Side-chain changes in a minibinder against an XRE-family transcriptional regulator

The target is an alphaproteobacterial transcriptional regulator with an XRE-family helix-turn-helix domain, and the sequence used may be only part of the protein. Its site is a largely hydrophobic helical surface, bordered by charged residues and an arginine-bearing loop.

Target sequence: METDAFLAAIGAQVRRVRVARGLSQERLAECAGIHRNYVGLIERGERNVTLGVVVDVAEALDITLAELFADLPRREPISTQAVGASPVDGEAA

Starting binder, 66 residues: PPLSPDELFRRLVARKASEIVERVLAGRRAGLTGEAAERFLRALLEEMARFYYSEAERLGVDVERQ

In silico complex, binder last:
């Protein structure tokens, strides 16, 4: 519940910063030392995301966790803000 | 001038996030791996989430919540 909402907010912010930096999900995954699929999972706020991975992703984006959490987005309908993820992730949708 | 509730909230979140990061890194240095690491990191995530939303409510800051 609270954790689910928090993960969703984190994912939206990660996507926003990644896009602002001009990074693909694959490039970000390489920089963070994780599988590409984990970036997609993080950005969608999936429950298997851990703080360890979030810390690594923040470092790859060259921001602190404090900066990431301080600017988490306001409440948003999930369909209007998260549309158009990676083509790989959108294959079945 | 006095800090707005939003500015105070952001400072509290930043301070807590920094403390959480130090604990994540401490677990790594201690060699925490596998299921124990997963439980530890999940507990930290839950602690951060509880702090985030409880402080937002206490300060009257409007943040995303489901």
């Amino acid at each position: 519940m609270e954790t689910d909402a928090f993960l969703a907010a984190i994912g939206a912010q990660v996507r926003r910063v990644r896009v602002a930096r001009g990074l693909s999900q694959e490039r970000l995954a390489e920089c963070a030392g994780i599988h590409r699929n984990y970036v997609g999972l993080i950005e969608r706020g999936e429950r298997n995301v851990t703080l360890g991975v979030v810390v690594d992703v923040a470092e790859a984006l060259d921001i602190t966790l404090a900066e990431l959490f301080a600017d988490l987005p306001r409440r948003e309908p999930i369909s209007t803000q998260a549309v158009g993820a990676s083509p790989v992730d959108g294959e079945a949708a | 001038p006095p800090l707005s509730p939003d500015e105070l909230f952001r400072r509290l979140v930043a301070r807590k996030a920094s403390e959480i990061v130090e604990r994540v890194l401490a677990g790594r240095r201690a060699g925490l791996t596998g299921e124990a690491a997963e439980r530890f990191l999940r507990a930290l995530l839950e602690e951060m989430a509880r702090f985030y939303y409880s402080e937002a409510e206490r300060l009257g800051v409007d943040v995303e919540r489901q």

The binder lays two helices across target Phe6, Leu51, Leu65 and Phe69, while its C-terminal loop runs beside target Arg74 and Arg75. All structures and binding outcomes here are computed predictions, not measurements. Each step alters the template, meaning the best design so far, and changes are carried forward only when predicted binding improves.

With Leu41Gln, in the binder's second helix, predicted binding is essentially unaffected. Leucine rests against target Gly52, whereas glutamine hydrogen-bonds to that residue's backbone. The polar contact appears to be a fair exchange for the nonpolar one, and the template keeps leucine.

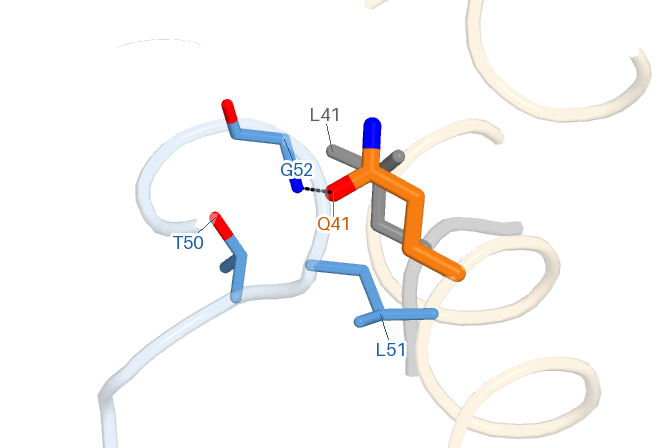
Leu41Gln, with the old side chain in gray, the new in orange, and target Thr50, Leu51 and Gly52 in blue. Here and below, any dashes link polar atoms that lie close in one sampled model; the text counts only contacts that most of the models share.

The binder next receives Ala49Leu and Tyr52Met in the second helix, with Asp62Asn and Glu64Pro in the loop. The predicted outcome is a steep decline in binding. The original helix residues cover target Phe6 and Leu72, and the loop residues engage target Arg74 and Arg75. The variant cannot be placed reliably on the target, so the loss cannot be traced to any one change.

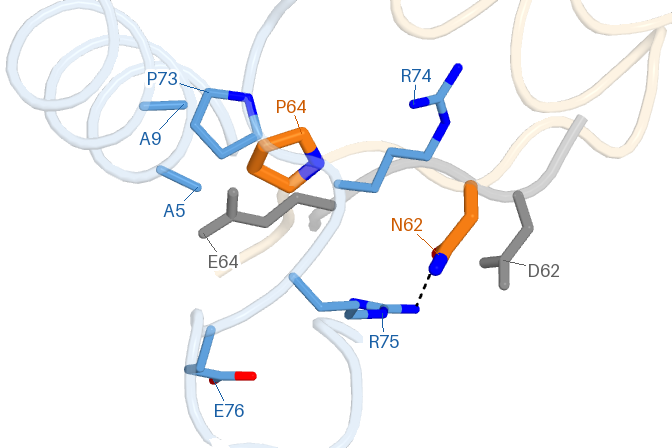
Glu64Pro and Asp62Asn beside target Pro73, Arg74, Arg75 and Glu76.

One would expect the Tyr53Phe variant to bind about as tightly as the template. Either ring, projecting from the second helix, lies against target Glu2, Ala5 and Phe6. The hydroxyl's hydrogen bond to the target Phe6 backbone disappears, which suggests that the ring does most of the work here. The change is not adopted.

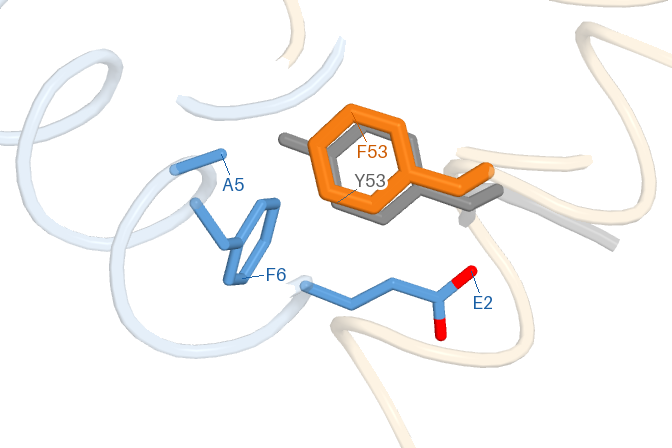
Tyr53Phe beside target Glu2, Ala5 and Phe6.

Once Arg10Met, Arg42Tyr, Glu64Trp and Arg65Glu are made, the modelled interaction is undermined. In the first helix, methionine gives up a salt bridge to target Asp71 and a hydrogen bond to the target Ala70 backbone. In the loop, binder Glu65 faces target Glu2 with a like charge where a salt bridge stood. The new tyrosine and tryptophan both find surface to lie on, but apparently too little to compensate.

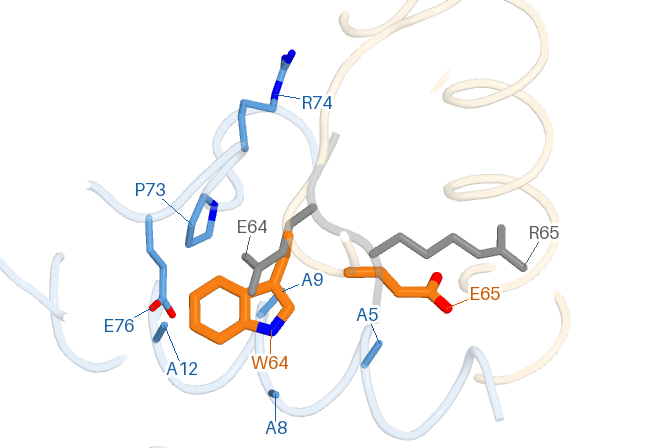
Glu64Trp and Arg65Glu with target Ala8, Ala9, Ala12, Pro73 and Arg74.

With Arg10Ile, Arg28Lys, Arg42Glu and Tyr52Asn in its helices, the binder is predicted to grip the target far more loosely. The replaced arginines supply hydrogen bonds to the target backbone and salt bridges to target Asp71 and Asp56, and the tyrosine covers target Phe6 and Leu72. No dependable bound arrangement emerges to show which loss matters most.

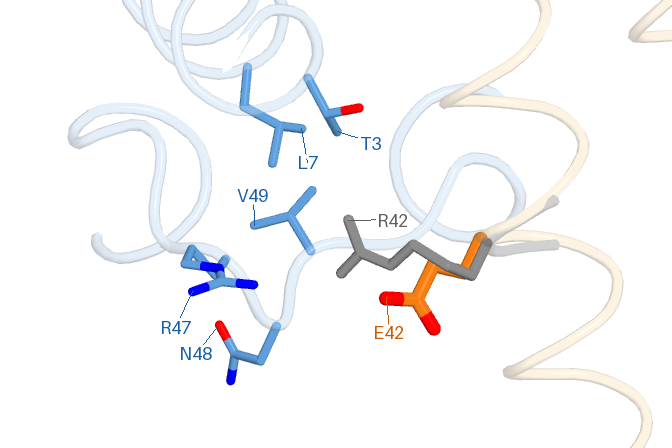
Arg42Glu, laid onto the earlier design's pose, near target Thr3, Arg47 and Asn48.

In the case of Val63Phe, in the binder's loop, predicted binding suffers. Valine only grazes target Arg74, while phenylalanine lies against it. The added contact does not explain the decline, although the loop may accommodate a bulky ring poorly.

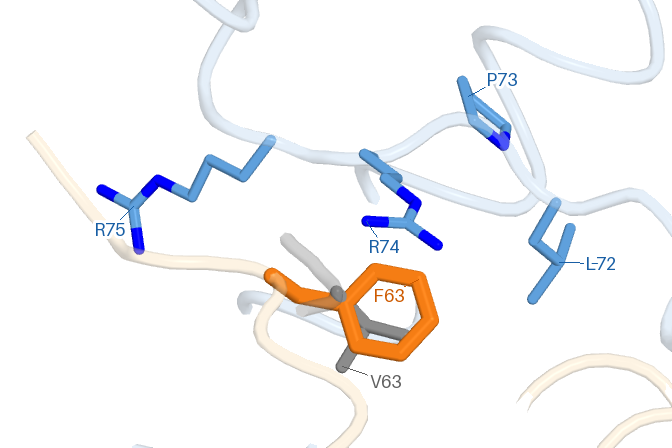
Val63Phe near target Pro73, Arg74 and Arg75, with the old binder laid onto the new pose.

The next step brings Arg28Gln, Leu41Gln, Arg42Asn and Ala49Val into the helices. The computed outcome is no appreciable change in binding. Binder positions 28 and 42 lose their links to target Gly52, Asp56 and Arg47, while Gln41 bonds to the target Gly52 backbone and Val49 reaches target Glu2 and Thr3 as well as Phe6. Either these arginines contribute little or the gains offset their loss. The starting design remains the template.

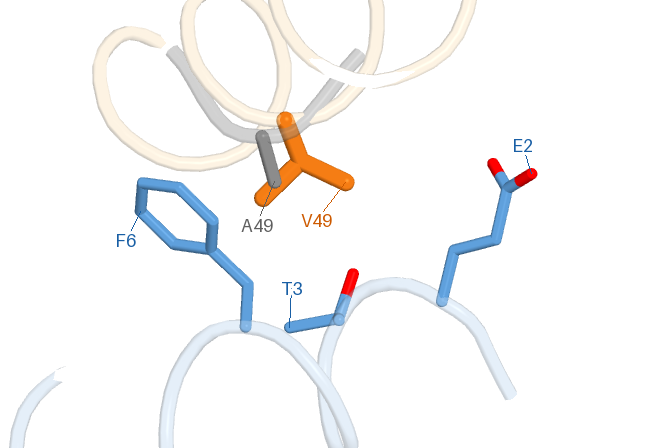
Ala49Val beside target Glu2, Thr3 and Phe6.

A variant carrying Phe9His, Leu41Gln, Tyr53Phe and Glu64Pro would be expected to bind more tightly than the template. In the first helix, His9 hydrogen-bonds to target Arg74, where phenylalanine had no lasting contact. Binder Gln41 bonds to target Thr50 and the Gly52 backbone, and binder Phe53 preserves the ring packing. Binder Pro64 sits against target Pro73 and Arg74 and may stiffen the loop. Since Leu41Gln and Tyr53Phe are each neutral alone, the gain plausibly involves the histidine, the proline or the combination. All four changes enter the template.

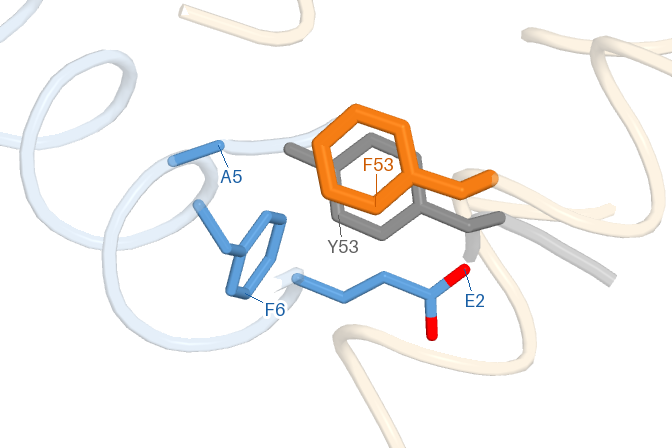
Tyr53Phe with target Glu2, Ala5 and Phe6.

Once Met48Trp is made in the second helix, the predicted interaction is severely weakened. Methionine fits against target Phe6 and Phe69. Tryptophan also reaches target Leu51 and Leu65, but binder Ala17 loses contact with target Phe69. The rigid indole probably overfills the centre of the interface and displaces the first helix.

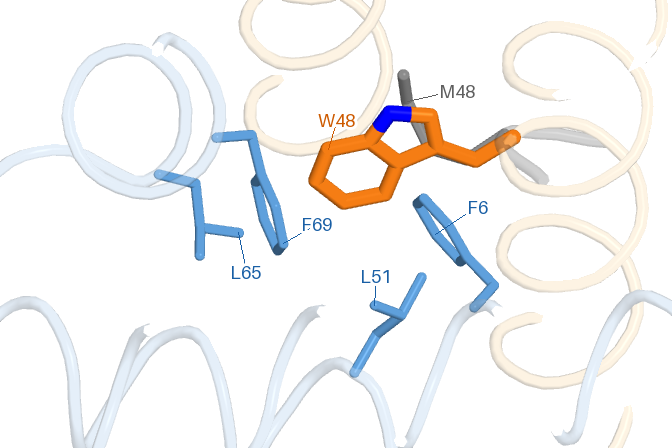
Met48Trp among target Phe6, Leu51, Leu65 and Phe69.

After Gln41Glu, the binder is expected to hold the target more loosely. Glutamate retains a hydrogen bond to the target Gly52 backbone and adds a main-chain bond with target Leu51, but the bond to target Thr50 is lost, as is that from binder Arg42 to target Arg47. Leucine and glutamine both serve here, so the cost of partly burying a charge is a likely cause.

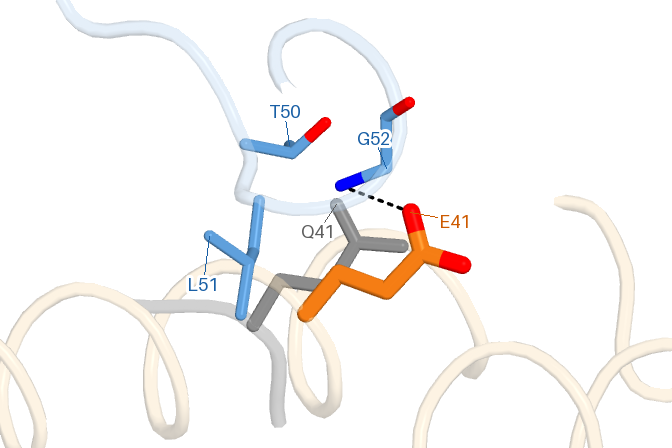
Gln41Glu beside target Thr50, Leu51 and Gly52.

As for Val63Thr, computed binding suffers. In the current template the valine rests on target Arg74, which threonine, similar in shape but polar, only brushes. Binder Asp6, His9 and Arg10 also each lose a contact with that arginine, suggesting that the valine helps hold it in position.

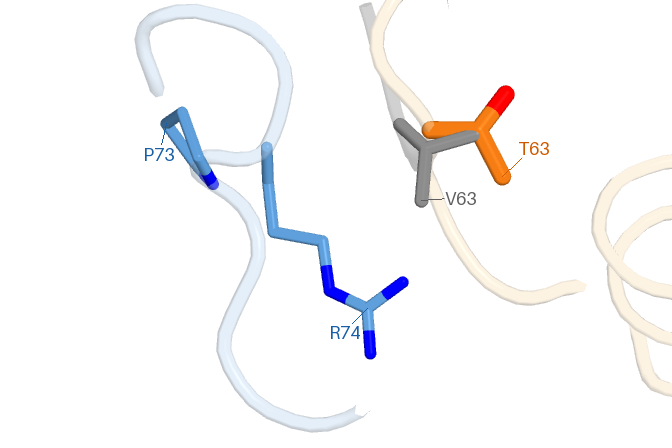
Val63Thr beside target Pro73 and Arg74.

A change is made to the first helix: Arg10His. The predicted outcome is a large decline in binding. Histidine still touches target Ala70 and hydrogen-bonds to target Asp71, but it lacks the salt bridge to that aspartate and the bond to the alanine's backbone. Arginine's length and charge both seem to matter, despite the nearby positive charge of target Arg74.

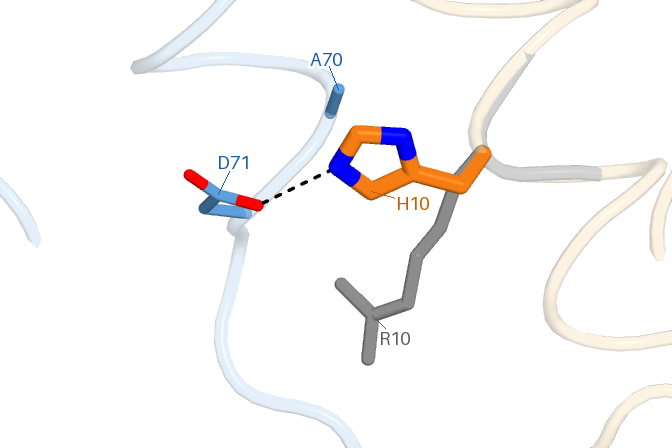
Arg10His beside target Ala70 and Asp71, with the old binder laid onto the new pose.

One would expect the loop variant Asp62Tyr to bind about as well as the template. Aspartate scarcely reaches target Arg74, whereas tyrosine lies against it and hydrogen-bonds to target Glu76. Binder Asp6 and Val61 each lose a contact with the same arginine, perhaps cancelling the gain. Aspartate is retained.

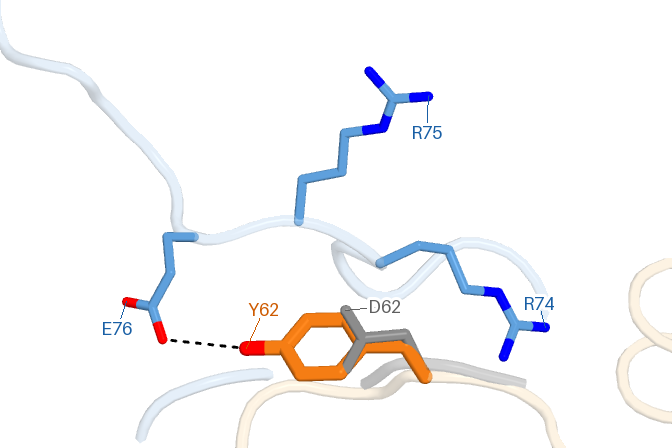
Asp62Tyr beside target Arg74, Arg75 and Glu76.

Once Val21Ala is made in the first helix, the modelled interaction is strengthened. Both side chains touch target Leu65, so the contacts offer no clear explanation. Alanine favors a helix more than the β-branched valine does, and its smaller size may allow a closer fit. The change joins the template.

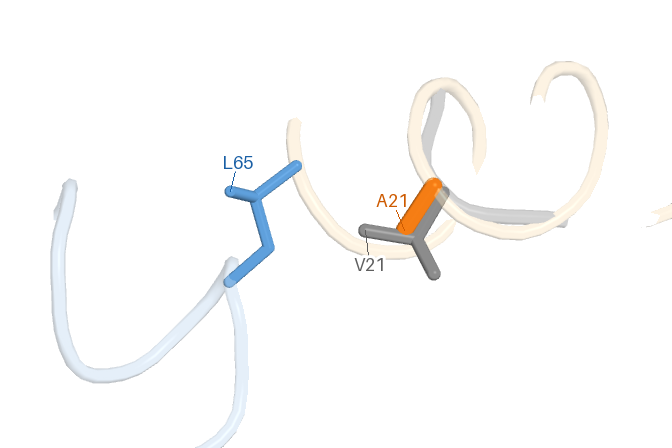
Val21Ala beside target Leu65, with the old binder laid onto the new pose.

With Val63Ile, the binder's predicted grip is looser than the template's. Although larger, isoleucine makes only glancing contact with target Arg74, and binder Arg10 loses both its packing on that residue and its bond to the target Ala70 backbone. Larger and more polar replacements have now both fared worse, which points to a close fit for valine.

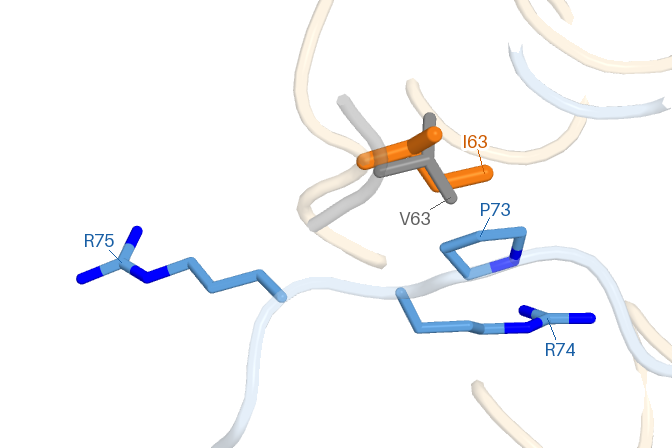
Val63Ile near target Pro73, Arg74 and Arg75, with the old binder laid onto the new pose.

When Pro2Trp, Val13Leu, Val63Ile and Arg65Lys are combined, predicted binding suffers greatly. In the first helix, leucine merely skims target Phe69, on which valine sat. In the loop, lysine fails to keep the salt bridge to target Glu2, and isoleucine again meets target Arg74 only lightly. The tryptophan near the N-terminus finds no stable partner. Val63Ile alone costs less, so the other changes probably add to the damage, in unknown shares.

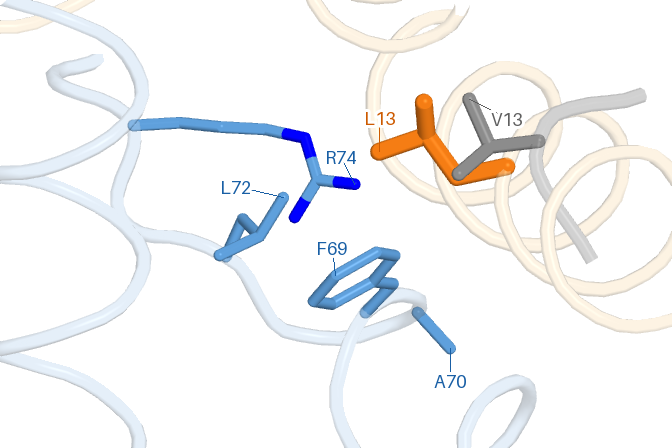
Val13Leu near target Phe69, Ala70, Leu72 and Arg74.

The first helix then receives Arg28Trp. The result is a decline in predicted binding. Tryptophan lies on target Gly52 and Val55, giving up the salt bridge to target Asp56 and the bond to the glycine's backbone. Glutamine also lost these links in an earlier, neutral combination, so the ring's bulk may matter as much as the missing charge.

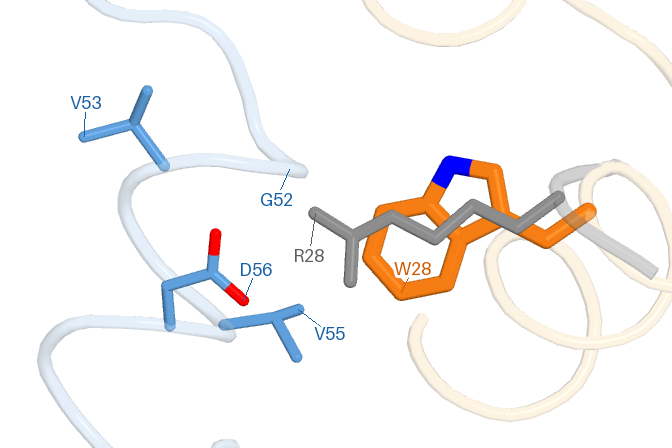
Arg28Trp beside target Gly52, Val53, Val55 and Asp56.

A variant with Ala17Asp, Ser18Arg, Tyr52Lys and Phe53Tyr would be expected to bind far more weakly. In the template, binder Ala17 sits against target Ala66 and Phe69, Ser18 lies at the margin, and the binder's rings at 52 and 53 cover target Phe6. The variant has no trustworthy modelled position, but placing charges at 17 and 52 against hydrophobic surface is a plausible cause.

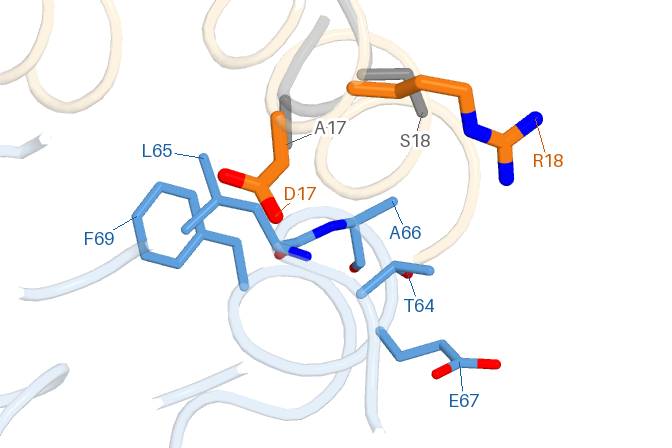
Ala17Asp and Ser18Arg, laid onto the earlier design's pose, near target Leu65, Ala66 and Phe69.

Once Ser18Asp, Gln41Glu, Phe53Tyr and Glu55Gln are made in the helices, the computed interaction is undermined. Binder positions 18 and 55 have little or no target contact before or after, and Tyr53 regains its bond to the target Phe6 backbone. Binder Glu41 again lacks the bond to target Thr50. That change is unfavorable alone and could account for the result.

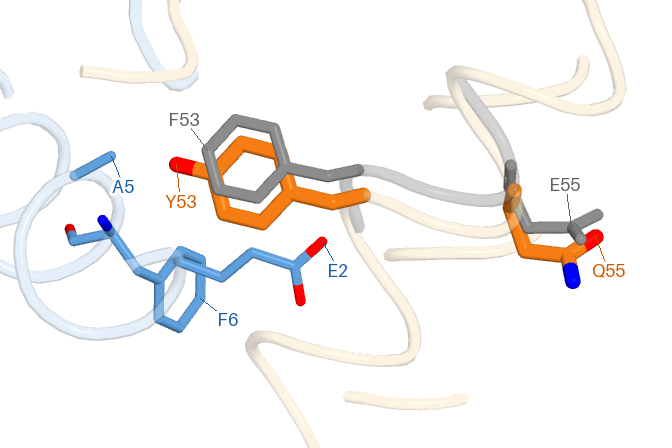
Phe53Tyr and Glu55Gln with target Glu2, Ala5 and Phe6.

The best design overall carries Phe9His, Val21Ala, Leu41Gln, Tyr53Phe and Glu64Pro. It is predicted to bind far better than the starting design, with a confidently modelled interface.

Final binder: PPLSPDELHRRLVARKASEIAERVLAGRRAGLTGEAAERFQRALLEEMARFYFSEAERLGVDVPRQ

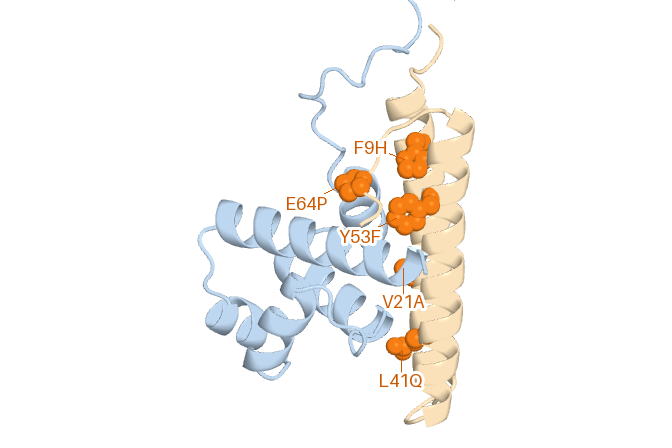
The final complex, with the target in pale blue, the binder in pale orange and the side chains that differ from the start as orange spheres.

For this target, the predictions favor a closely fitted, uncharged centre. Binder Val13, Ala17, Ala21 and Val24 present small nonpolar side chains to target Phe69, Ala66, Leu65 and Leu51. Binder Leu45, Met48 and Ala49, with aromatic rings at 52 and 53, surround target Phe6. Alanine is preferred to valine at binder position 21, and flexible methionine to tryptophan at 48, while the ring at 53 needs no hydroxyl.

At the rim, they favor binder Arg10 against target Ala70 and Asp71, a neutral residue such as glutamine at 41 beside target Thr50 and Gly52, and, less certainly, arginines at 28 and 65 facing target Asp56 and Glu2. Target Arg74 is best enclosed by binder Asp6 and His9 together with a loop bearing Val63 and Pro64. The changes to avoid are tryptophan at binder positions 28 or 48, an acid at 41, replacement of Arg10 or Val63, and probably any charge on the hydrophobic face. A larger side chain that touches more of the target does not by itself improve predicted binding.